# Changing an antibody Fv against a Streptomycetaceae oxidoreductase

The target is an oxidoreductase from Streptomycetaceae, or possibly one domain of it.

Target sequence: MDHVACRGGENFLKVWSHSGGRDSVDCYANRGRTNFGGWWVDRISTGNNDLIYYDENGDSVKIERWHDITFPNRPPKVSTIEIL

The binder is an antibody Fv, with heavy and light chains each numbered sequentially.

Starting design: VH: EVQLQESGPSLVKPSQTLSLTCSVTGDSISDYDWSWIRKFPGNKLEYMGYISYSGRADYHPSLKSRISITRDTSKNQHYLQLSSVTTEDTATYYCANDDLYYWGEGTLVTVSA VL: DIVLTQSPATLSVTPGDSVSLSCRASQSVGNNLHWYQQKSHESPRLLIKYASTRESGIPSRFSGSGSGTDFTLSINSVETEDFGMYFCQQDNSEPLTFGGGTKLEIK

The predicted pose of the binder on its target:
């Protein structure tokens, strides 16, 4: 899994998140798994990637490619992300 | 393709406020974090601060008392204001996304009496 | 603030030469060190992210190495379009900072 610069038209996994009063937009490509650091996720766009994310309780959620999901009320606190 | 263009006055007098616009095309500004960077004479680059996808701004500590970064999502624009300028603020000003992958063309702002 | 010191300040080379540009951080930045090229009258261009990952579309003659405090950008067989300024940038700690740059110029 590669952490890449966010570019239009590339269909990356794109994650909007916040922690400690800071916001971030992060883009990822290619199969693999990486620590996400327990940031609160506001939005996920999977692009051409099937995602599993793991929250801090160890629960996992799968989001298939070509989905754009927002979490306006209860953002998950994500420890780990994986592109299948 | 995402494209960025800076606009604003090229000459500003000392003590005035420098105001610049970054116009974004090709994607929504709500999808990225956006930064302002300036390049001084002598090729020194300084990260000035950013405005996030949610509209939250954060600034370089040395500029914090006189900088403001804002946005207008309906116009797909974000803005830089730098108050109380001196000749030391003469630089080329760039807008960029916060990954520093997309950059505007840059605009030279001269601060001169 | 993390100070990034680039050396040399200027490299004069002939096309076809191979070169190495250095960036040293005043404290560890892990792999959060990125390389940019800026040609005359152009905006900066991202070359290498996270010390060693070449950005899509960047020629394979560019490579990055290092971690912690010592980083190197290598250009194998410099081409005429490679002349310009090269900057390192860290985002490990706020505020984000840039190196002073290395000018790559024709001999």
């Amino acid at each position: 899994m590669d952490h890449v610069a966010c570019r239009g038209g590339e269909n990356f996994l794109k994650v909007w998140s916040h922690s400690g009063g800071r916001d971030s937009v992060d883009c990822y490509a290619n199969r693999g798994r990486t620590n996400f650091g327990g940031w609160w996720v506001d939005r996920i766009s999977t692009g051409n990637n099937d995602l599993i994310y793991y929250d801090e309780n160890g629960d996992s959620v799968k989001i298939e490619r070509w989905h754009d999901i927002t979490f306006p009320n209860r953002p998950p606190k994500v420890s780990t992300i994986e592109i299948l | 393709e995402v494209q960025l263009q800076e606009s604003g006055p090229s000459l500003v007098k000392p003590s005035q406020t420098l105001s610049l616009t970054c116009s974004v095309t090709g994607d929504s500004i709500s999808d990225y974090d956006w930064s302002w960077i300036r390049k001084f004479p002598g090729n020194k680059l300084e990260y000035m601060g950013y405005i996030s996808y949610s509209g939250r701004a954060d600034y370089h500590p040395s500029l914090k008392s006189r900088i403001s970064i804002t946005r207008d999502t309906s116009k797909n624009q974000h803005y830089l204001q730098l108050s109380s300028v001196t000749t030391e603020d003469t630089a080329t000003y760039y807008c960029a996304n916060d990954d520093l992958y997309y950059w505007g063309e840059g605009t030279l702002v001269t601060v001169s009496a | 603030d993390i100070v990034l010191t680039q050396s040399p300040a200027t490299l004069s080379v002939t096309p076809g030469d191979s070169v190495s540009l250095s960036c040293r951080a005043s404290q560890s930045v892990g792999n959060n060190l990125h390389w940019y090229q800026q040609k005359s009258h152009e905006s900066p261009r991202l070359l290498i992210k996270y010390a060693s990952t070449r950005e899509s579309g960047i020629p394979s003659r560019f490579s990055g190495s290092g971690s912690g405090t010592d980083f190197t950008l290598s250009i194998n067989s410099v081409e005429t379009e490679d002349f310009g300024m090269y900057f390192c940038q860290q985002d490990n700690s706020e505020p984000l900072t840039f190196g002073g740059g290395t000018k790559l110029e024709i001999k």

The target's site combines loop residues His3 to Gly8 and Gly21 with strand residues Lys14, Trp16 to His18, Arg22 to Asp26, Asp42 and Arg43. All structures and binding effects here are computed, not measured. Each variant is compared with the baseline, the best design so far, initially the starting design.

## Variant 1

Would heavy p.Asp99Asn/light p.Glu55Ala hurt the binder's predicted grip on the target? Yes, it is expected to weaken binding greatly.

In the baseline, heavy Asp99 in CDR-H3 rests against target Ala5 and hydrogen-bonds to the Cys6 backbone, while light Glu55 in CDR-L2 forms a salt bridge with target Arg7. The variant removes both negative charges and has no reliable modelled pose. Neither change can be blamed alone.

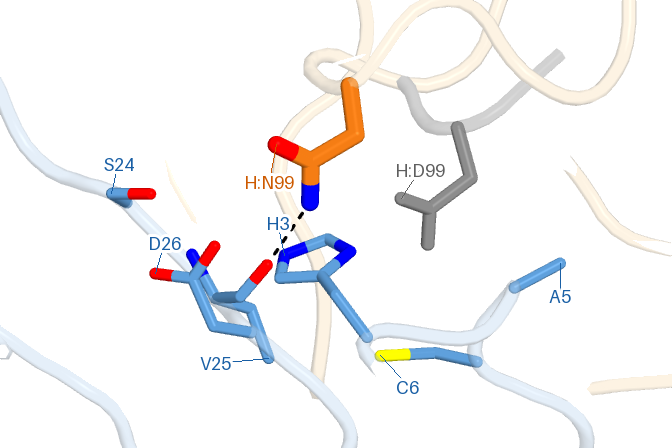
Heavy p.Asp99Asn near target Ala5 and Cys6, with the old side chain gray, the new one orange and target residues blue. Dashes in these pictures mark polar contacts in a single prediction; the text follows the consensus of the predictions, so the two can differ.

## Variant 2

Would heavy p.Ser54Arg be considered an affinity-maturing change? Yes, it is predicted to mature affinity.

Heavy Ser54 in CDR-H2 hydrogen-bonds to target Asp23. Arginine makes a salt bridge there instead and lies against both Asp23 and His18, so its charge and reach probably suit this acidic spot. Heavy Asp98 also gains a salt bridge with target Arg22. This variant becomes the baseline.

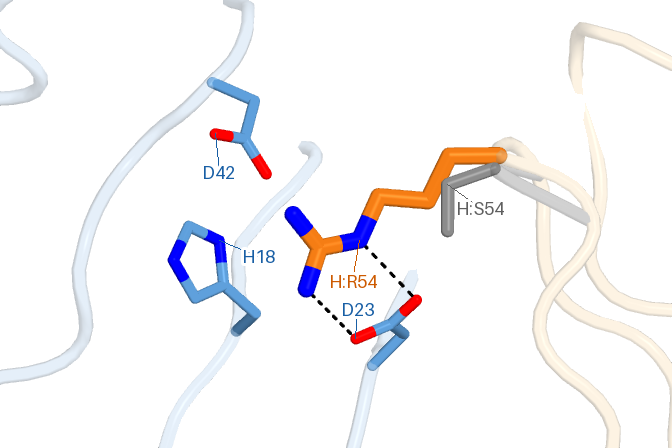
Heavy p.Ser54Arg beside target His18, Asp23 and Asp42.

## Variant 3

Does heavy p.Tyr53Asn/p.Arg54His affect how the binder binds the target? It seems to: predicted binding weakens sharply.

Heavy Tyr53 in CDR-H2 nestles among target Trp16, Asp23, Ser24, Val25 and Asp42, hydrogen-bonding to Asp42 and the Ser17 backbone. Asparagine is much smaller, and the mostly neutral histidine is a poor substitute for arginine beside Asp23. No dependable pose emerges, and either loss could be responsible.

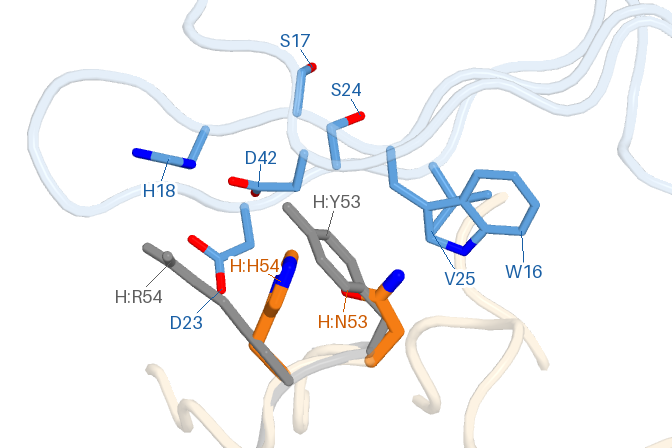
Heavy p.Tyr53Asn/p.Arg54His laid onto the baseline pose, near target Trp16, His18, Asp23 and Asp42.

## Variant 4

Would heavy p.Tyr32Phe loosen the predicted grip? No, binding should hold steady.

Heavy Tyr32 in CDR-H1 touches target Cys6 and hydrogen-bonds to the Gly8 backbone. Phenylalanine gives up that bond but contacts both Cys6 and Arg7, while heavy Asp31 loses its backbone hydrogen bond to target Lys14. The hydroxyl appears dispensable here. The baseline keeps tyrosine.

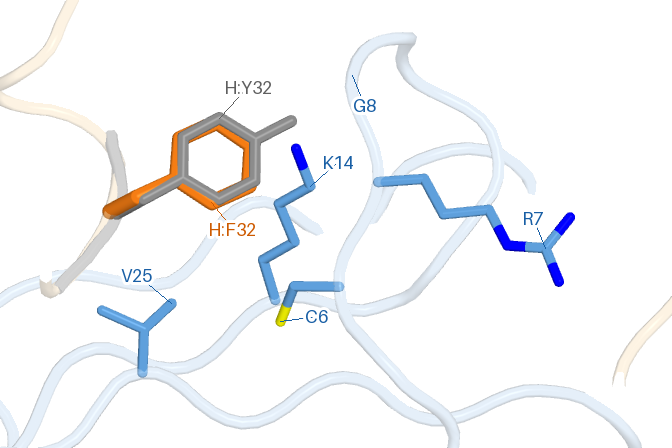
Heavy p.Tyr32Phe beside target Cys6, Arg7 and Gly8.

## Variant 5

Would heavy p.Asp99Thr/light p.Ser56Asp count as affinity-maturing? No, it erodes predicted affinity severely.

Threonine replaces the aspartate that meets target Ala5 and Cys6, while light Ser56 in CDR-L2, which only grazes target Arg7, becomes acidic. Although opposite charges could attract there, the complex cannot be modelled with confidence. The two effects cannot be separated.

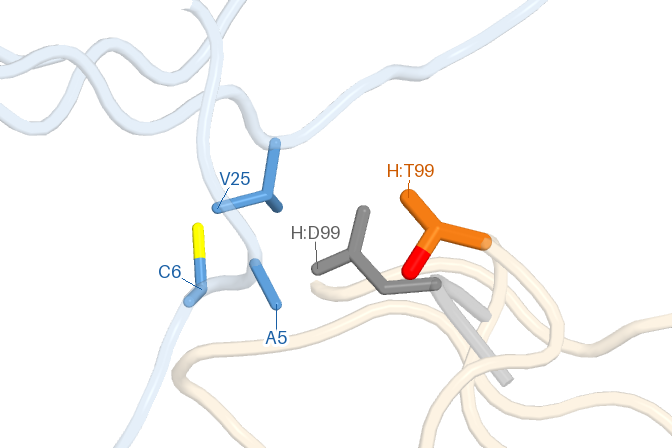
Heavy p.Asp99Thr near target Ala5, Cys6 and Val25.

## Variant 6

Does heavy p.Tyr50Leu affect binding? It seems to: modelled binding becomes much weaker.

Heavy Tyr50 in CDR-H2 leans on target Arg22 and hydrogen-bonds to the Asp23 backbone. Leucine, shorter and without a hydroxyl, makes no lasting contact. The pose shifts, breaking the links from heavy Asp31, Tyr53 and Asp98 to target Lys14, Ser17 and Arg22, respectively. This tyrosine probably helps position the whole binder.

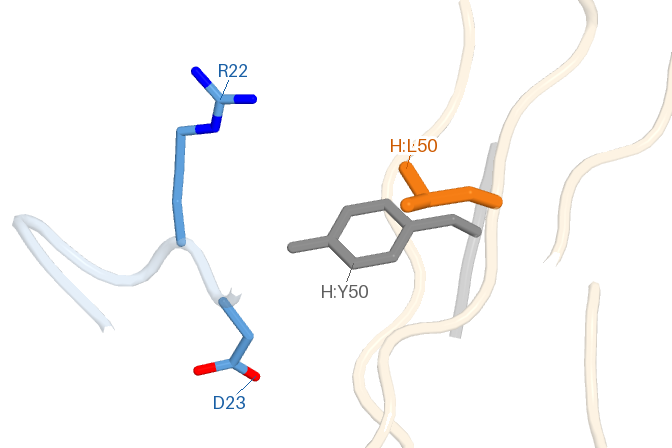
Heavy p.Tyr50Leu beside target Arg22 and Asp23.

## Variant 7

Would heavy p.Asp31Tyr hurt the predicted grip? Yes, it is expected to weaken binding substantially.

Heavy Asp31 in CDR-H1 forms a salt bridge with target Arg43 and a backbone hydrogen bond with Lys14. Tyrosine is bulky and neutral, and the variant has no trustworthy pose. A compact acid probably suits this basic patch better.

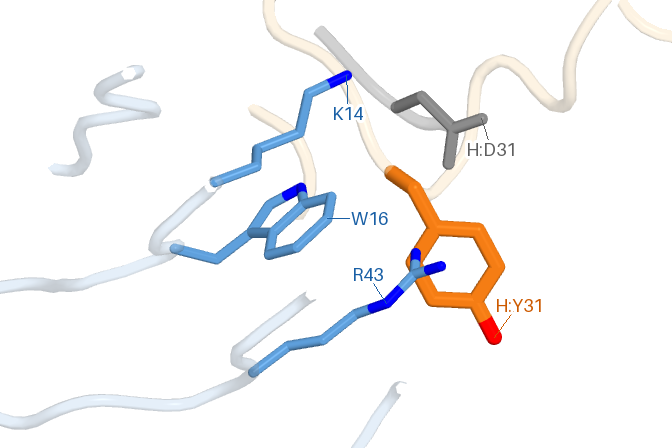
Heavy p.Asp31Tyr near target Lys14, Trp16 and Arg43.

## Variant 8

Would heavy p.Asp31Glu/p.Tyr102Arg be considered affinity-maturing? No, predicted affinity falls steeply.

Glutamate keeps the charge facing target Arg43 but lengthens the side chain. Heavy Tyr102 in CDR-H3 lies against target Arg7 and hydrogen-bonds to the Gly8 backbone, so arginine there could bring like charges together. With no reliable pose and both changes made at once, the cause remains open.

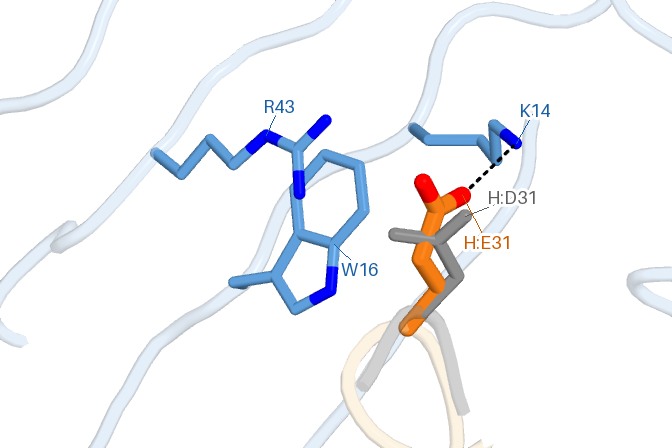
Heavy p.Asp31Glu near target Lys14, Trp16 and Arg43.

## Variant 9

Does heavy p.Asp33Asn/light p.Glu94Tyr affect binding? It seems to: predicted binding improves.

Heavy Asp33 in CDR-H1 touches target Ser24 and hydrogen-bonds to the Val25 backbone, whereas asparagine bonds to the Asp23 backbone. Light position 94 in CDR-L3 trades a salt bridge with target Arg22 for packing against it. Heavy Tyr50 and Tyr53 lose their packing with target Arg22 and Ser24, respectively.

A neutral amide may sit more comfortably along a strand bearing Asp23 and Asp26, and aromatic rings often pair well with arginine. Neither change is isolated, and both enter the baseline.

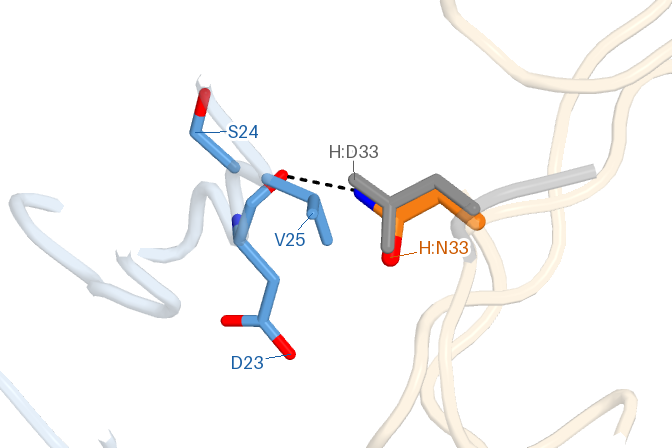
Heavy p.Asp33Asn beside target Asp23, Ser24 and Val25.

## Variant 10

Would light p.Thr53Tyr hurt the predicted grip? No, binding should stay about the same.

Light Thr53 in CDR-L2 has no consistent target contact, while tyrosine reaches target Asp2 and Val4. Heavy Tyr50 regains its packing with target Arg22, but heavy Tyr32 loses Cys6. Added contact at this edge brings no clear benefit, so threonine stays.

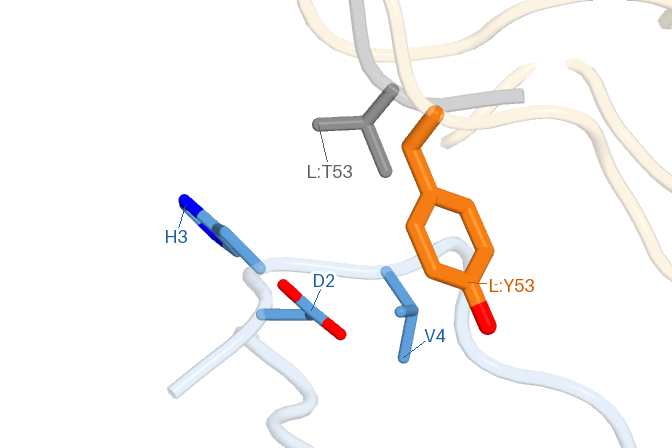
Light p.Thr53Tyr near target Asp2, His3 and Val4.

## Variant 11

Would light p.Tyr50Ser be considered affinity-maturing? No, predicted affinity stays flat.

Light Tyr50 in CDR-L2 rests on target His3 and hydrogen-bonds to it, whereas serine merely brushes it. That contact apparently contributes little. The baseline is unchanged.

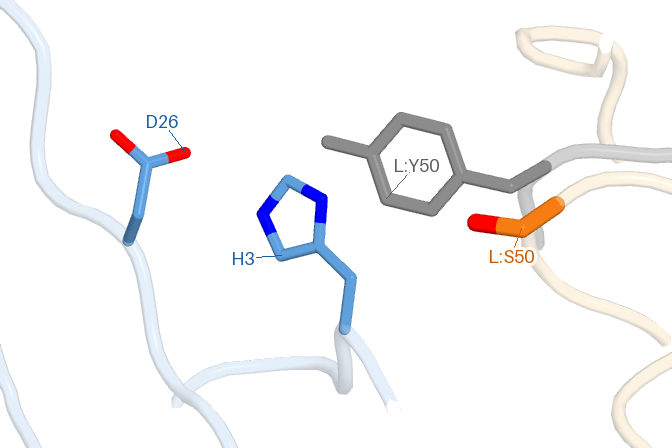
Light p.Tyr50Ser near target His3 and Asp26.

## Variant 12

Does heavy p.Tyr53Gln affect binding? It seems to: predicted binding weakens drastically.

Glutamine can hydrogen-bond, but lacks the ring that fits among target Trp16, Asp23, Val25 and Asp42. No convincing pose is found, suggesting that polarity alone cannot replace this tyrosine.

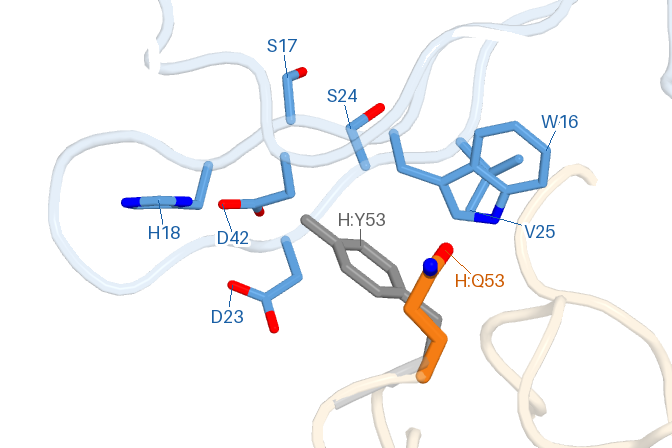
Heavy p.Tyr53Gln laid onto the baseline pose, near target Trp16, Ser17, Val25 and Asp42.

## Variant 13

Would heavy p.Tyr53Leu loosen the predicted grip? Yes, it is expected to weaken binding greatly.

Leucine offers a hydrophobic surface to target Trp16 and Val25, but its side chain cannot hydrogen-bond to Ser17 or Asp42. The pose is again unreliable. Together with the glutamine result, this suggests the site needs tyrosine's combination of a flat ring and a polar tip.

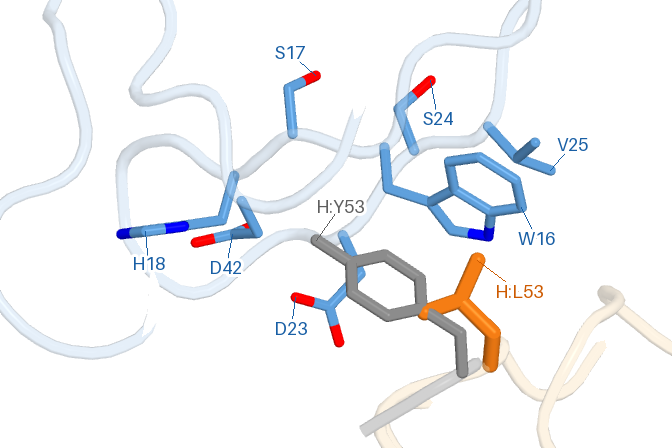
Heavy p.Tyr53Leu near target Trp16, Ser17, Val25 and Asp42.

## Variant 14

Would heavy p.Ser52His count as affinity-maturing? No, it erodes predicted affinity severely.

Heavy Ser52 in CDR-H2 sits against target Asp23 and hydrogen-bonds to it. With histidine, the model finds no secure placement, plausibly because a ring crowds a space suited to a small hydroxyl.

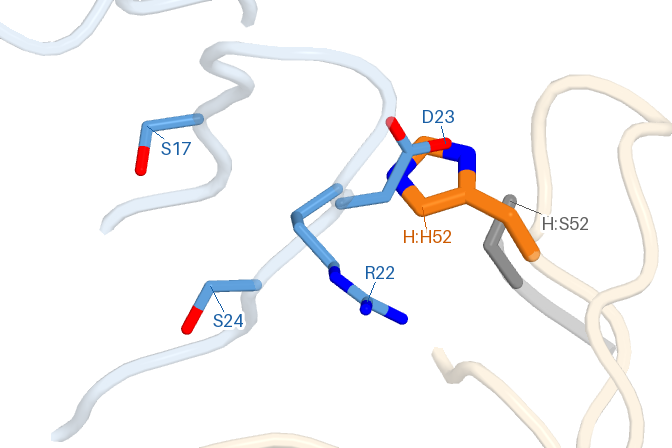
Heavy p.Ser52His laid onto the baseline pose, near target Arg22, Asp23 and Ser24.

## Variant 15

Does heavy p.Asp58Glu affect predicted binding? It doesn't appear to.

Heavy Asp58 in CDR-H2 makes no stable target contact in the current baseline. The longer glutamate forms a salt bridge with target Arg22, but competition from water may offset its value. Aspartate stays.

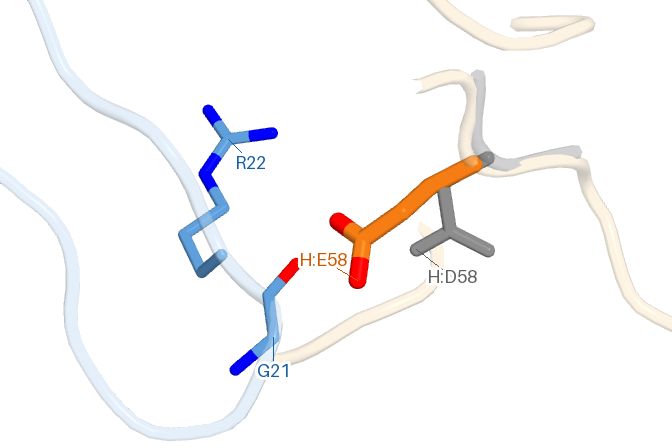
Heavy p.Asp58Glu near target Gly21 and Arg22.

## Variant 16

Would heavy p.Asp99Tyr hurt the predicted grip? No, it is expected to improve it.

This CDR-H3 position leaves target Ala5 and Cys6 to pack against His3 and Asp26 and hydrogen-bond to Ser24 and Asp26. Tyrosine probably succeeds by reaching partners that the shorter aspartate, asparagine and threonine cannot, although the last two were tested only alongside light-chain changes.

The surrounding interface adjusts. Heavy Asp27 and Tyr32 gain hydrogen bonds to the target's Gly8 backbone and Lys14, respectively. Heavy Asp31 gains packing with target Trp16 but loses its Lys14 bond. Heavy Tyr53 stops packing against target Asp42, and heavy Tyr101 against Arg7. This variant becomes the baseline.

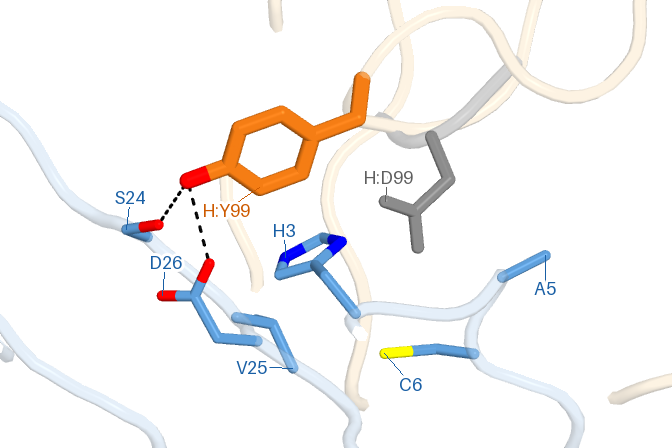
Heavy p.Asp99Tyr among target His3, Ala5, Cys6, Ser24 and Asp26.

## The resulting design

The best design carries heavy p.Asp33Asn/p.Ser54Arg/p.Asp99Tyr and light p.Glu94Tyr. It is predicted to bind far better than the starting design, with a confidently modelled interface.

Final sequence: VH: EVQLQESGPSLVKPSQTLSLTCSVTGDSISDYNWSWIRKFPGNKLEYMGYISYRGRADYHPSLKSRISITRDTSKNQHYLQLSSVTTEDTATYYCANDYLYYWGEGTLVTVSA VL: DIVLTQSPATLSVTPGDSVSLSCRASQSVGNNLHWYQQKSHESPRLLIKYASTRESGIPSRFSGSGSGTDFTLSINSVETEDFGMYFCQQDNSYPLTFGGGTKLEIK

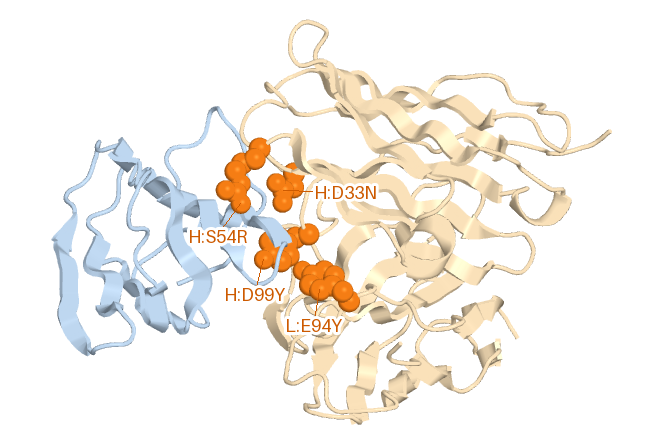
The final complex, with the target pale blue, the binder pale orange and side chains that differ from the start as orange spheres.

## What this target wants

The predictions favor a heavy-chain interface centered on the target's Arg22 to Asp26 strand. Around target Asp23, they favor tyrosines at heavy 50 and 53 for packing and hydrogen bonds, a small serine at heavy 52 and a positive arginine at heavy 54. Heavy 31 suits an aspartate facing target Arg43, and heavy 99 a tyrosine reaching target Ser24 and Asp26. Heavy Asn33 and light Tyr94 are favored as a pair.

Heavy 32 tolerates phenylalanine, and the changes tried at heavy 58 and light 50 and 53 make little predicted difference, so an extra contact is not automatically a gain.

The predictions argue against non-aromatic replacements for heavy Tyr50 or Tyr53, and against bulky rings at heavy 31 or 52. More tentatively, they discourage disturbing heavy Tyr102 or light Glu55 and Ser56 near target Arg7, since changes there appear only in poorly performing pairs.